The target is a stress-response A/B barrel domain-containing protein from Eubacteriales.

Target sequence: MIRHILFWKYTDAVKAQHQEAEALKFLQNSVATMRGRIDGLLCIEIGLNLAGGDYDLIFYAELRDEQALQCFQQHPLHAAHRERCKDLVTARLCGDVRVGTN

Starting nanobody, numbered sequentially along the chain: QVQLQESGGGLVQAGGSLKLSCTASGLTSDYYYLGWFRQIARKKREFVASIFLIISKTNYLDSVKGRFIISRDDAKNTLYLQMNSLKPEDTAVYYCAAKVGPDESTRPEDYDYWGQGTQVTVSS

Co-folded model of the target and the binder:
């Protein structure tokens, strides 16, 4: 199993409009368009970084294996989600870890 | 219930200006796009402008870019279209529309709620 983890900041445009809460709700709705609709995508979420610090949001997904991760990243539903996010989030930090050998 | 109502149409000479208004009621938090469309006689509705409500990002039909300005007054739940340098080819019925869901679209069939329209006539 692959854990696909991203950290994001809100863009200056979101902050200038004071629309952080609305942007999060929009992004959660966008994530919901993929949940249960991509083969090998086991779960997917986006939420506030409760730890605080330099990043505002955490995106979390679980993929069955490395092939499922590659298919997810190339999937049309993911491309649509990425397009929706482009003006709302920035400063992408990504990590992928293999887990679940037991 | 969502209700959209346009006003501010009329007759104007070429080169003139009009400001259209659209009052909206019953909008919920899942409407992220408001737009203006127009219908030239016996043709399909064509996209004119839209606004993404979260960051006030605008999109325009190329032929109106620089002449038309979409804007919104959050306090009055009112969408505007300032139309400047009007041409006879801008003559149409103008419609306000609201779209459910997160995707931007310029297609009239993707918009869920519509006003009744307001006539704009530009004389030469």
């Amino acid at each position: 199993m692959i854990r696909h983890i991203l950290f994001w900041k809100y863009t200056d445009a979101v902050k200038a409009q004071h629309q952080e809460a609305e942007a999060l709700k929009f992004l959660q709705n966008s994530v919901a368009t993929m949940r249960g609709r991509i083969d090998g995508l086991l779960c997917i979420e986006i939420g506030l970084n409760l730890a605080g610090g330099d990043y505002d949001l955490i995106f979390y997904a679980e993929l069955r294996d490395e092939q499922a991760l590659q298919c997810f990243q190339q999937h049309p539903l993911h491309a649509a989600h990425r397009e929706r996010c482009k003006d709302l989030v920035t400063a992408r930090l990504c990590g992928d870890v293999r887990v679940g050998t037991n | 219930q969502v209700q959209l109502q346009e006003s501010g149409g009329g007759l104007v000479q070429a080169g003139g200006s009009l400001k259209l208004s659209c009052t909206a009621s019953g909008l919920t938090s899942d409407y992220y796009y408001l737009g203006w469309f127009r219908q030239i006689a016996r043709k399909k509705r064509e996209f004119v402008a839209s606004i993404f409500l979260i960051i006030s990002k605008t999109n325009y039909l190329d032929s109106v870019k620089g002449r038309f300005i979409i804007s919104r007054d959050d306090a009055k739940n009112t969408l505007y279209l300032q139309m400047n340098s009007l041409k006879p080819e801008d003559t149409a019925v103008y419609y306000c529309a609201a779209k459910v869901g997160p995707d931007e679209s310029t297609r009239p069939e993707d918009y869920d709620y519509w006003g009744q329209g307001t006539q704009v006539t530009v004389s030469s």

Every structure and outcome here comes from computed predictions of the interface, not from measurement.

## Step 1: Y32W/K57Q/D103E

What happens when Y32W/K57Q/D103E alters all three of the binder's CDR loops at once? The modelled interface deteriorates sharply. In the starting design, Tyr32 rests on the target's Phe26 and hydrogen-bonds to its Asn29, while Lys57 and Asp103 form salt bridges with its Asp87 and Arg84. The variant has no reliable placement on the target, and no single mutation can be blamed.

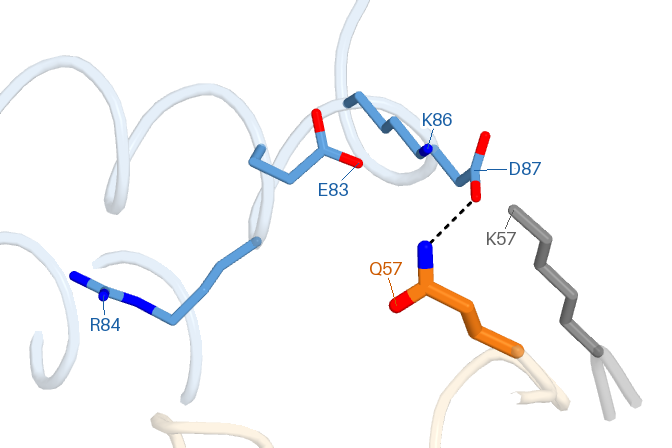
K57Q near the target's Glu83, Arg84, Lys86 and Asp87, with the old side chain gray, the new one orange and target residues blue. Each close-up shows one of several predicted models, with close polar atoms joined by dashes; a bond that most other predictions lack is treated as absent in the text.

## Step 2: F52V

How does valine fare in place of a CDR2 phenylalanine? F52V is predicted to weaken binding greatly. The binder's Phe52 lies against the target's Phe26 and Leu88, and with valine the complex cannot be modelled with confidence. Valine is also hydrophobic, but probably too short to reach this patch.

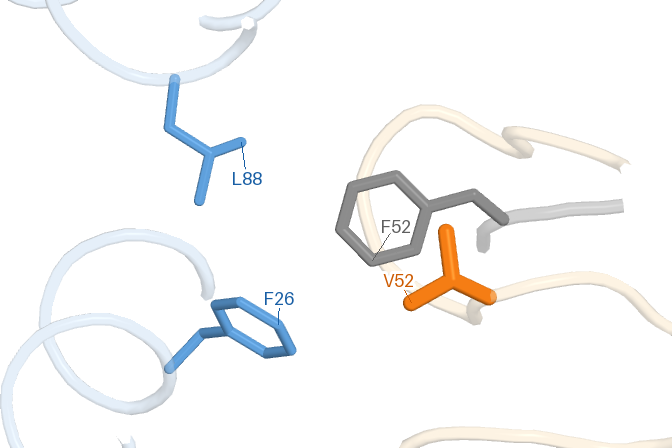
F52V with the target's Phe26 and Leu88.

## Step 3: K57Y

What does an aromatic ring do at position 57 of CDR2? With K57Y, predicted binding is much reduced. The binder's Lys57 touches and pairs with the target's Asp87, although it also sits near the like charge of the target's Lys86. Tyrosine removes both the attraction and the repulsion, and no dependable binding mode remains, suggesting that the attraction matters more here.

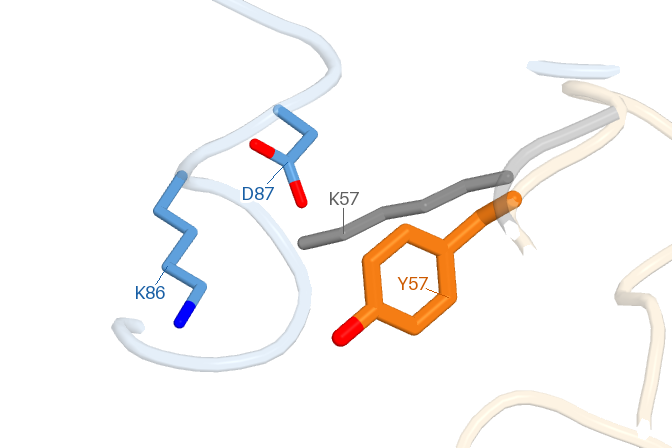
K57Y, overlaid on the earlier pose, with the target's Lys86 and Asp87.

## Step 4: K57D

And if the charge at that position is reversed? K57D makes the modelled interface deteriorate severely, leaving the binder's position uncertain. Aspartate could in principle pair with the target's Lys86, but it gives up the salt bridge to Asp87 and may repel that residue instead. The starting design, still the best so far, seems to depend on this positive charge.

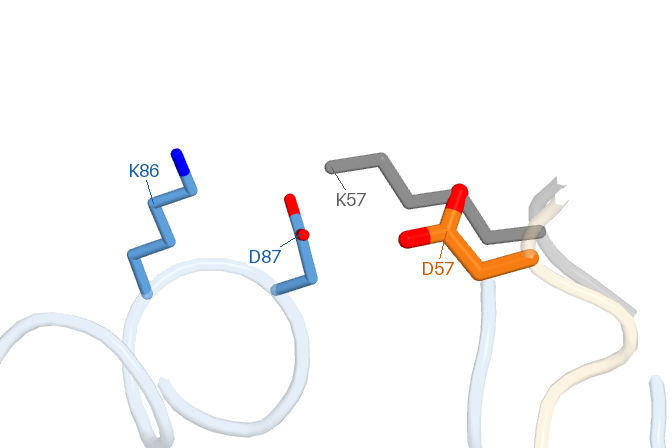
K57D, superimposed on the earlier pose, beside the target's Lys86 and Asp87.

## Step 5: I55G

What follows from removing a CDR2 side chain with I55G? Predicted binding is reduced. The binder's Ile55 nestles against the target's Ala13, Val14 and Asp87, whereas glycine makes backbone hydrogen bonds to Gln17 and Gln19. Nearby, the binder's Leu53 gains a backbone bond to Gln19 and Ile54 meets the target's Glu22, but Lys57 stops packing against Asp87. The new bonds apparently do not repay the lost packing.

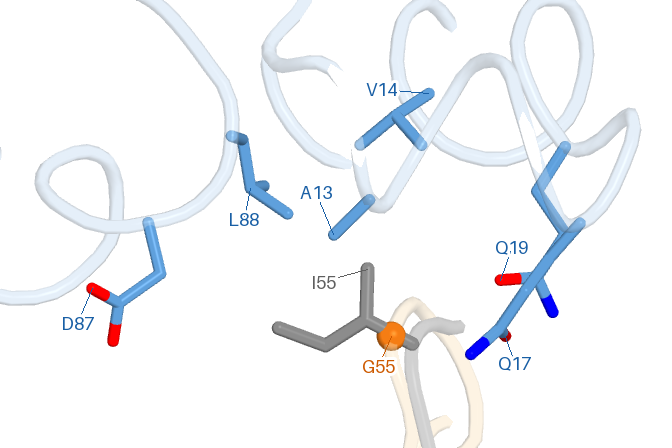
I55G among the target's Ala13, Val14, Gln17, Gln19, Asp87 and Leu88.

## Step 6: F52M

How does methionine compare with the ring at position 52? F52M is predicted to weaken binding. Met52 still touches the target's Phe26 and Leu88. The binder even gains backbone hydrogen bonds from Leu53 to Gln19 and from Ile55 to Gln17, plus contact between Ile54 and Glu22. These contacts do not explain the decline, though a rigid ring may fit better than either a flexible methionine or a short valine.

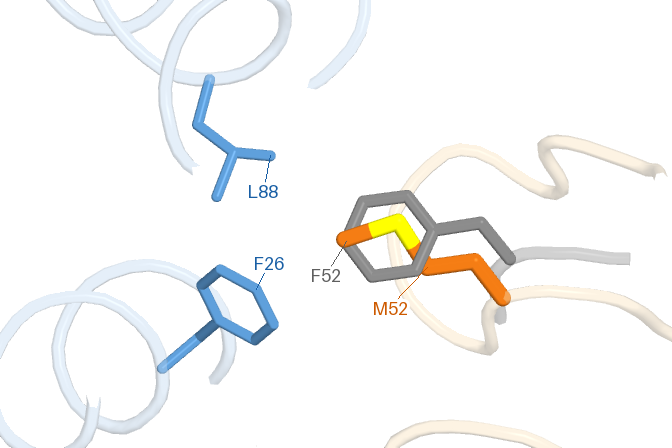
F52M next to the target's Phe26 and Leu88.

## Step 7: Y32W

What does the CDR1 mutation Y32W do on its own? The modelled interface deteriorates heavily. The binder's Tyr32 packs against the target's Phe26 and hydrogen-bonds to Asn29, but tryptophan yields no trustworthy complex, perhaps because its double ring is too bulky. This mutation alone could account for step 1, although that does not clear the other two.

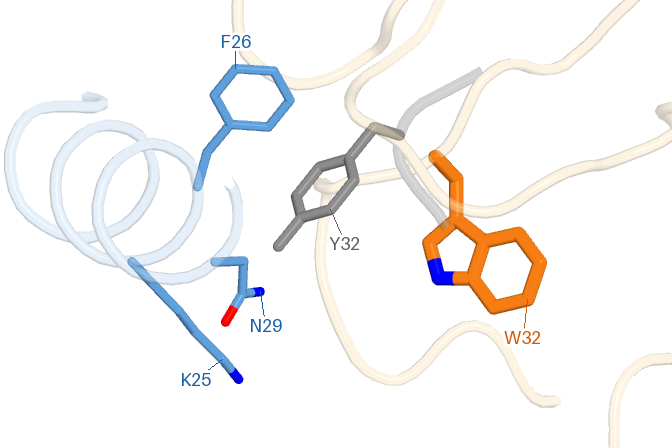
Y32W, placed on the earlier pose, with the target's Lys25, Phe26 and Asn29.

## Step 8: Y32M/I55M/P102L

What comes of Y32M/I55M/P102L, which puts an aliphatic replacement in each loop? Predicted binding falls steeply. The binder's Tyr32 and Pro102 both touch the target's Phe26, Pro102 also meets Arg84, and Ile55 covers Ala13, Val14 and Asp87. The variant finds no convincing placement. Hydrophobic character alone is evidently not enough, but the three effects cannot be separated.

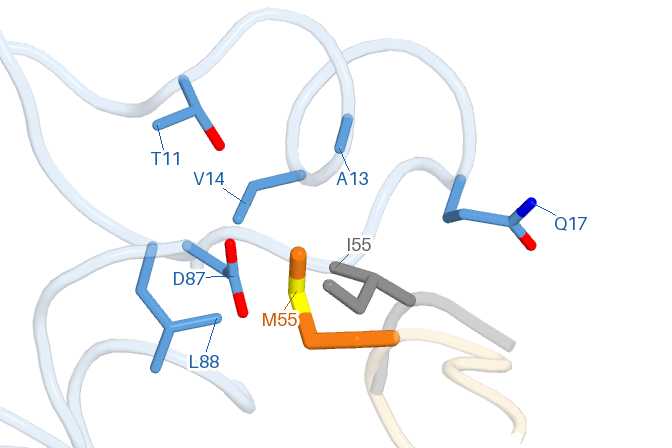
I55M, overlaid on the earlier pose, near the target's Ala13, Val14, Gln17, Asp87 and Leu88.

## Step 9: D103W

What happens when a CDR3 aspartate becomes tryptophan? D103W is predicted to weaken binding drastically. The binder's Asp103 forms a salt bridge with the target's Arg84. Tryptophan can stack against arginine in some settings, but here no credible complex emerges. The lost charge, the added bulk or both may be responsible.

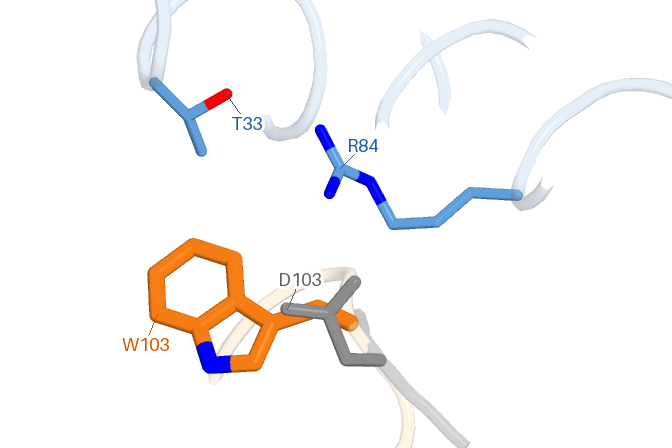
D103W with the target's Thr33 and Arg84.

## Step 10: I55L

What difference does swapping isoleucine for its isomer make in CDR2? With I55L the modelled interface improves greatly, and this becomes the best design so far. Leu55 keeps the contacts with the target's Ala13, Val14 and Asp87, adds Gln17 and Leu88, and makes a backbone hydrogen bond to Gln19. Leucine branches farther from the backbone, which may let it fill this site more fully.

The rest of the binder adjusts. Leu53 bonds to Gln19 through its backbone, Ile54 trades Gln19 and Ala23 for Glu22, Pro102 reaches Ser30, and Phe52 leaves Leu88. The Leu53 bond and the Glu22 contact also appear in steps 5 and 6, so the packing of Leu55 is the likelier source of the gain.

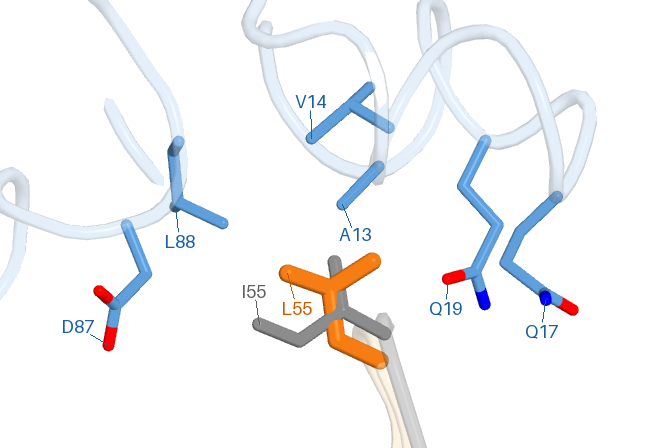
I55L among the target's Ala13, Val14, Gln17, Gln19, Asp87 and Leu88.

## Step 11: Y32D/Y33I/I54H

How does the design carrying Leu55 respond to Y32D/Y33I/I54H in CDR1 and CDR2? Predicted binding is greatly reduced. All three original residues meet the target's Phe26: Tyr32 while bonding to Asn29, Tyr33 only glancingly, and Ile54 while also touching Glu22. The variant cannot be placed reliably. Aspartate and histidine plausibly make too polar a cover for that ring, though no mutation is isolated.

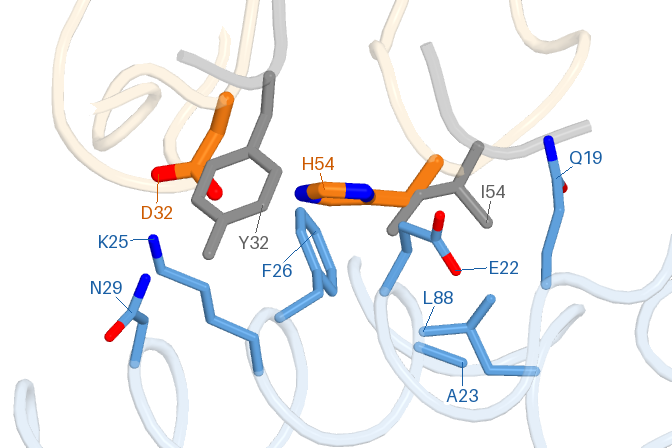
I54H and Y32D around the target's Glu22, Lys25, Phe26 and Asn29.

## Step 12: F52V/I54L/L55V

What if CDR2 is reshaped with F52V/I54L/L55V? The modelled interface deteriorates badly, and no clear binding mode is left. The binder's Phe52 and Ile54 both lean on the target's Phe26, while Leu55 spans the site from Ala13 to Leu88. The two valines shorten side chains that do this packing. F52V is already harmful alone in step 2, so little can be concluded about the others.

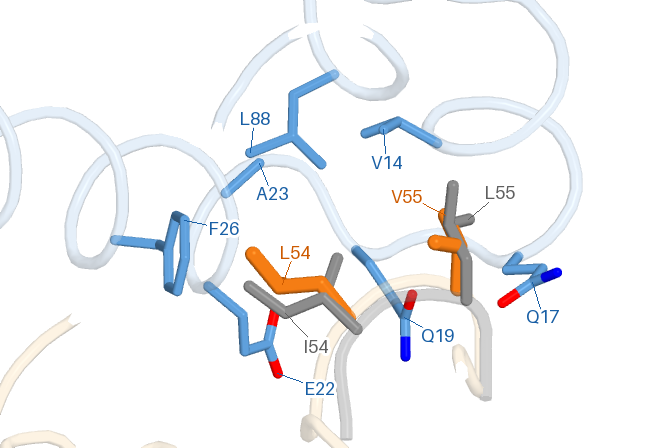
L55V and I54L near the target's Val14, Gln19, Glu22, Phe26 and Leu88.

## Step 13: L55M/K57Y/P102S

Where does L55M/K57Y/P102S, spanning CDR2 and CDR3, take the design? It is predicted to weaken binding substantially, with no dependable model of the complex. The binder's Lys57 has no steady contact by now, but Leu55 has many, and Pro102 touches the target's Phe26, Ser30, Thr33 and Arg84. Disturbing two packing sites may be the cause, although K57Y could also contribute.

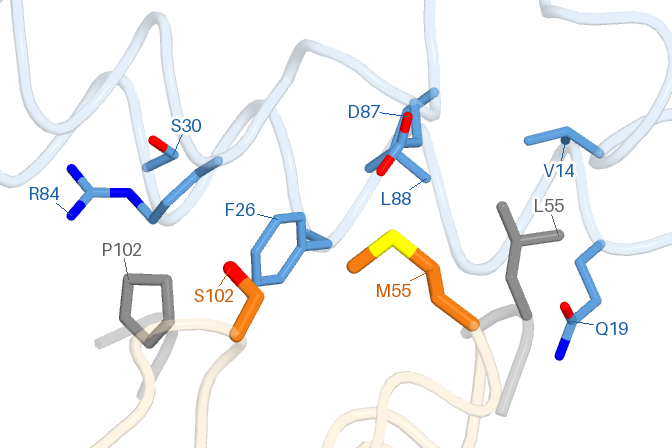
L55M and P102S, set on the earlier pose, with the target's Val14, Phe26, Ser30, Arg84 and Leu88.

## Step 14: P102V

How does valine compare with proline in CDR3? Predicted binding is improved, and P102V joins I55L in the best design so far. The binder's Val102 keeps the contacts with the target's Phe26, Ser30 and Arg84, and exchanges Thr33 for Asn29. Its compact, branched side chain probably sits more snugly against this helical surface, and losing the proline ring may also free the backbone.

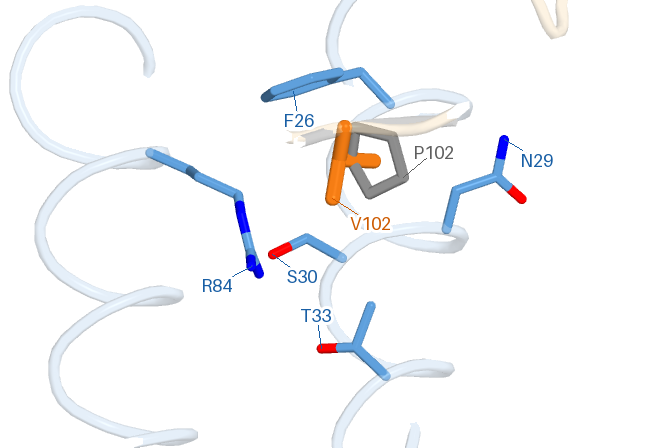
P102V with the target's Phe26, Asn29, Ser30, Thr33 and Arg84.

## Step 15: V102D

With the target's Arg84 nearby, what does an acid do at the same position? V102D sharply reduces predicted binding. Val102 packs against Arg84, but also against Phe26, Asn29 and Ser30, and aspartate leaves the binder without a settled position. Burying a charge beside Phe26 likely costs more than any attraction to the arginine returns.

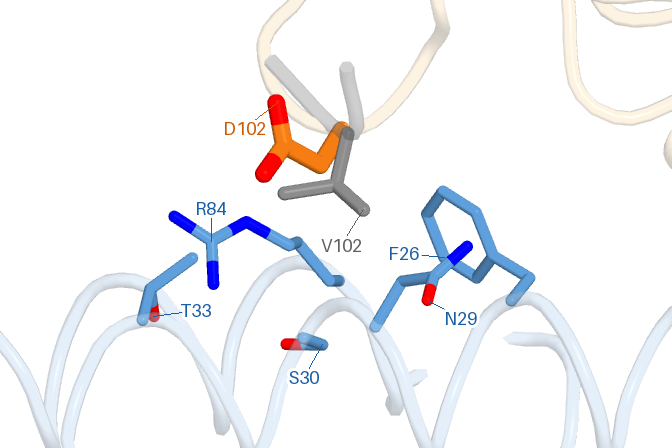
V102D, overlaid on the earlier pose, near the target's Phe26, Asn29, Ser30 and Arg84.

## Step 16: V100E

What about an acid two residues earlier in CDR3? With V100E the modelled interface deteriorates markedly, and the complex becomes uncertain. The binder's Val100 has no consistent contact with the target, so contacts offer no explanation. It may support the shape of the loop that presents Val102 and Asp103.

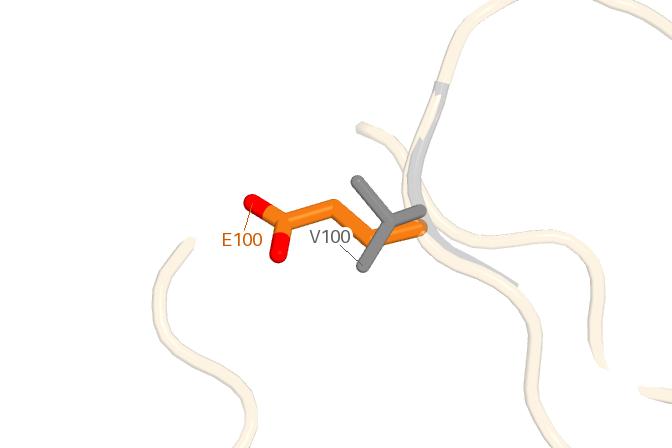
V100E, with no target residue close enough to be drawn.

## Step 17: D30N/Y31I/Y32F

What results from changing three consecutive CDR1 residues with D30N/Y31I/Y32F? The modelled interface improves, and all three mutations enter the best design so far. The binder's Phe32 gives up tyrosine's hydrogen bond but packs against the target's Lys25, Phe26 and Asn29. Asp30 grazes Lys25 and Asn29, its replacement grazes only Asn29, and position 31 makes no steady contact either way.

Elsewhere, the binder's Ser29 now packs against Lys25, and the already unsteady salt bridge from Lys57 to Asp87 is lost. The closer packing of Phe32 is a plausible reason for the gain, but the credit belongs to the three mutations together.

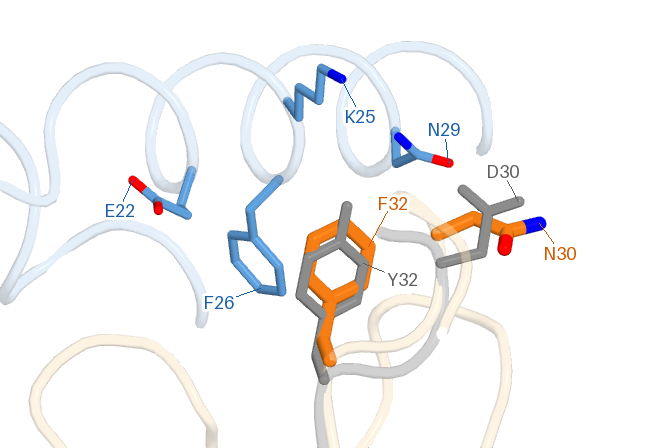
Y32F and D30N beside the target's Glu22, Lys25, Phe26 and Asn29.

## Step 18: F32K

What does lysine do in place of that new ring? F32K is predicted to weaken binding severely, and no reliable complex forms in the model. It removes the flat surface lying against the target's Lys25, Phe26 and Asn29, and may bring a positive charge close to Lys25. Together with the tryptophan result, this suggests that the binder's position 32 suits a single aromatic ring.

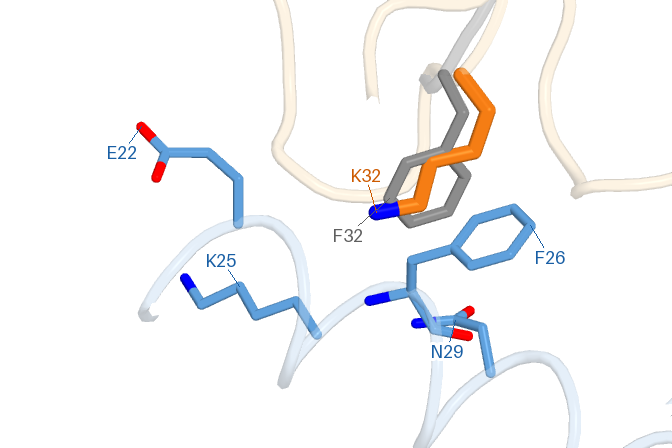
F32K, superimposed on the earlier pose, with the target's Glu22, Lys25, Phe26 and Asn29.

## Step 19: I54S

How does a small polar residue fare at position 54 of CDR2? Predicted binding is far lower with I54S. The binder's Ile54 rests against the target's Glu22 and Phe26, and with serine the binder has no well-defined placement. A hydroxyl could bond to glutamate, but serine probably leaves too much of Phe26 uncovered.

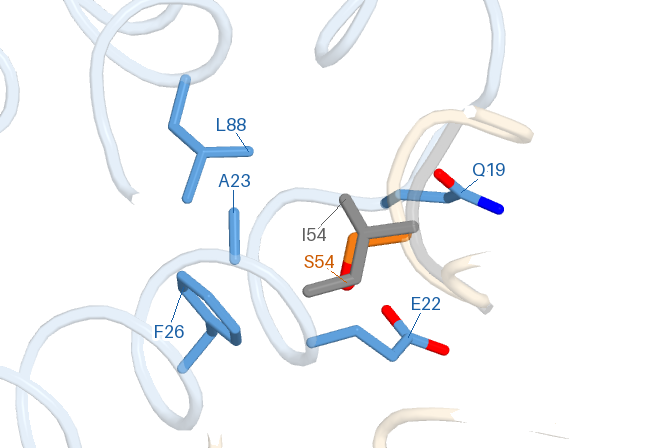
I54S near the target's Gln19, Glu22, Ala23, Phe26 and Leu88.

## What the target wants from a binder

The best design overall comes from step 17 and carries D30N/Y31I/Y32F/I55L/P102V. Its interface is confidently modelled, and its predicted binding is far better than that of the starting nanobody.

Final sequence: QVQLQESGGGLVQAGGSLKLSCTASGLTSNIFYLGWFRQIARKKREFVASIFLILSKTNYLDSVKGRFIISRDDAKNTLYLQMNSLKPEDTAVYYCAAKVGVDESTRPEDYDYWGQGTQVTVSS

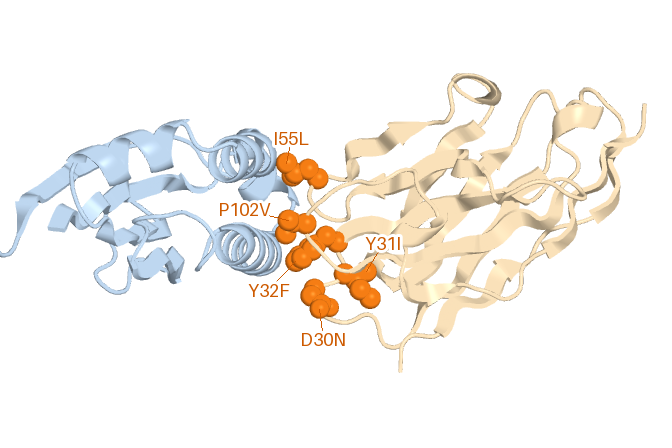
The final complex, with the target pale blue, the binder pale orange and the side chains that differ from the start as orange spheres.

The predictions favor a well-fitted hydrophobic cover for the target's Phe26, supplied by all three binder loops: a single aromatic ring at position 32, phenylalanine at 52, isoleucine at 54 and a compact valine at 102. At a second site, they favor leucine at binder position 55, packed among the target's Ala13, Val14, Gln17, Asp87 and Leu88.

Polar contacts complete the modelled interface. The backbones of the binder's Leu53 and Leu55 bond to the target's Gln19, and Asp103 pairs with its Arg84. The binder's Lys57 appears important in the starting design, but its salt bridge is absent from the final one.

The predictions argue against charged or small polar side chains around Phe26, tryptophan at binder positions 32 or 103, and shrinking the side chains at 52 or 55. They also favor keeping the binder's Val100 over an acid, even though it has no steady contact with the target.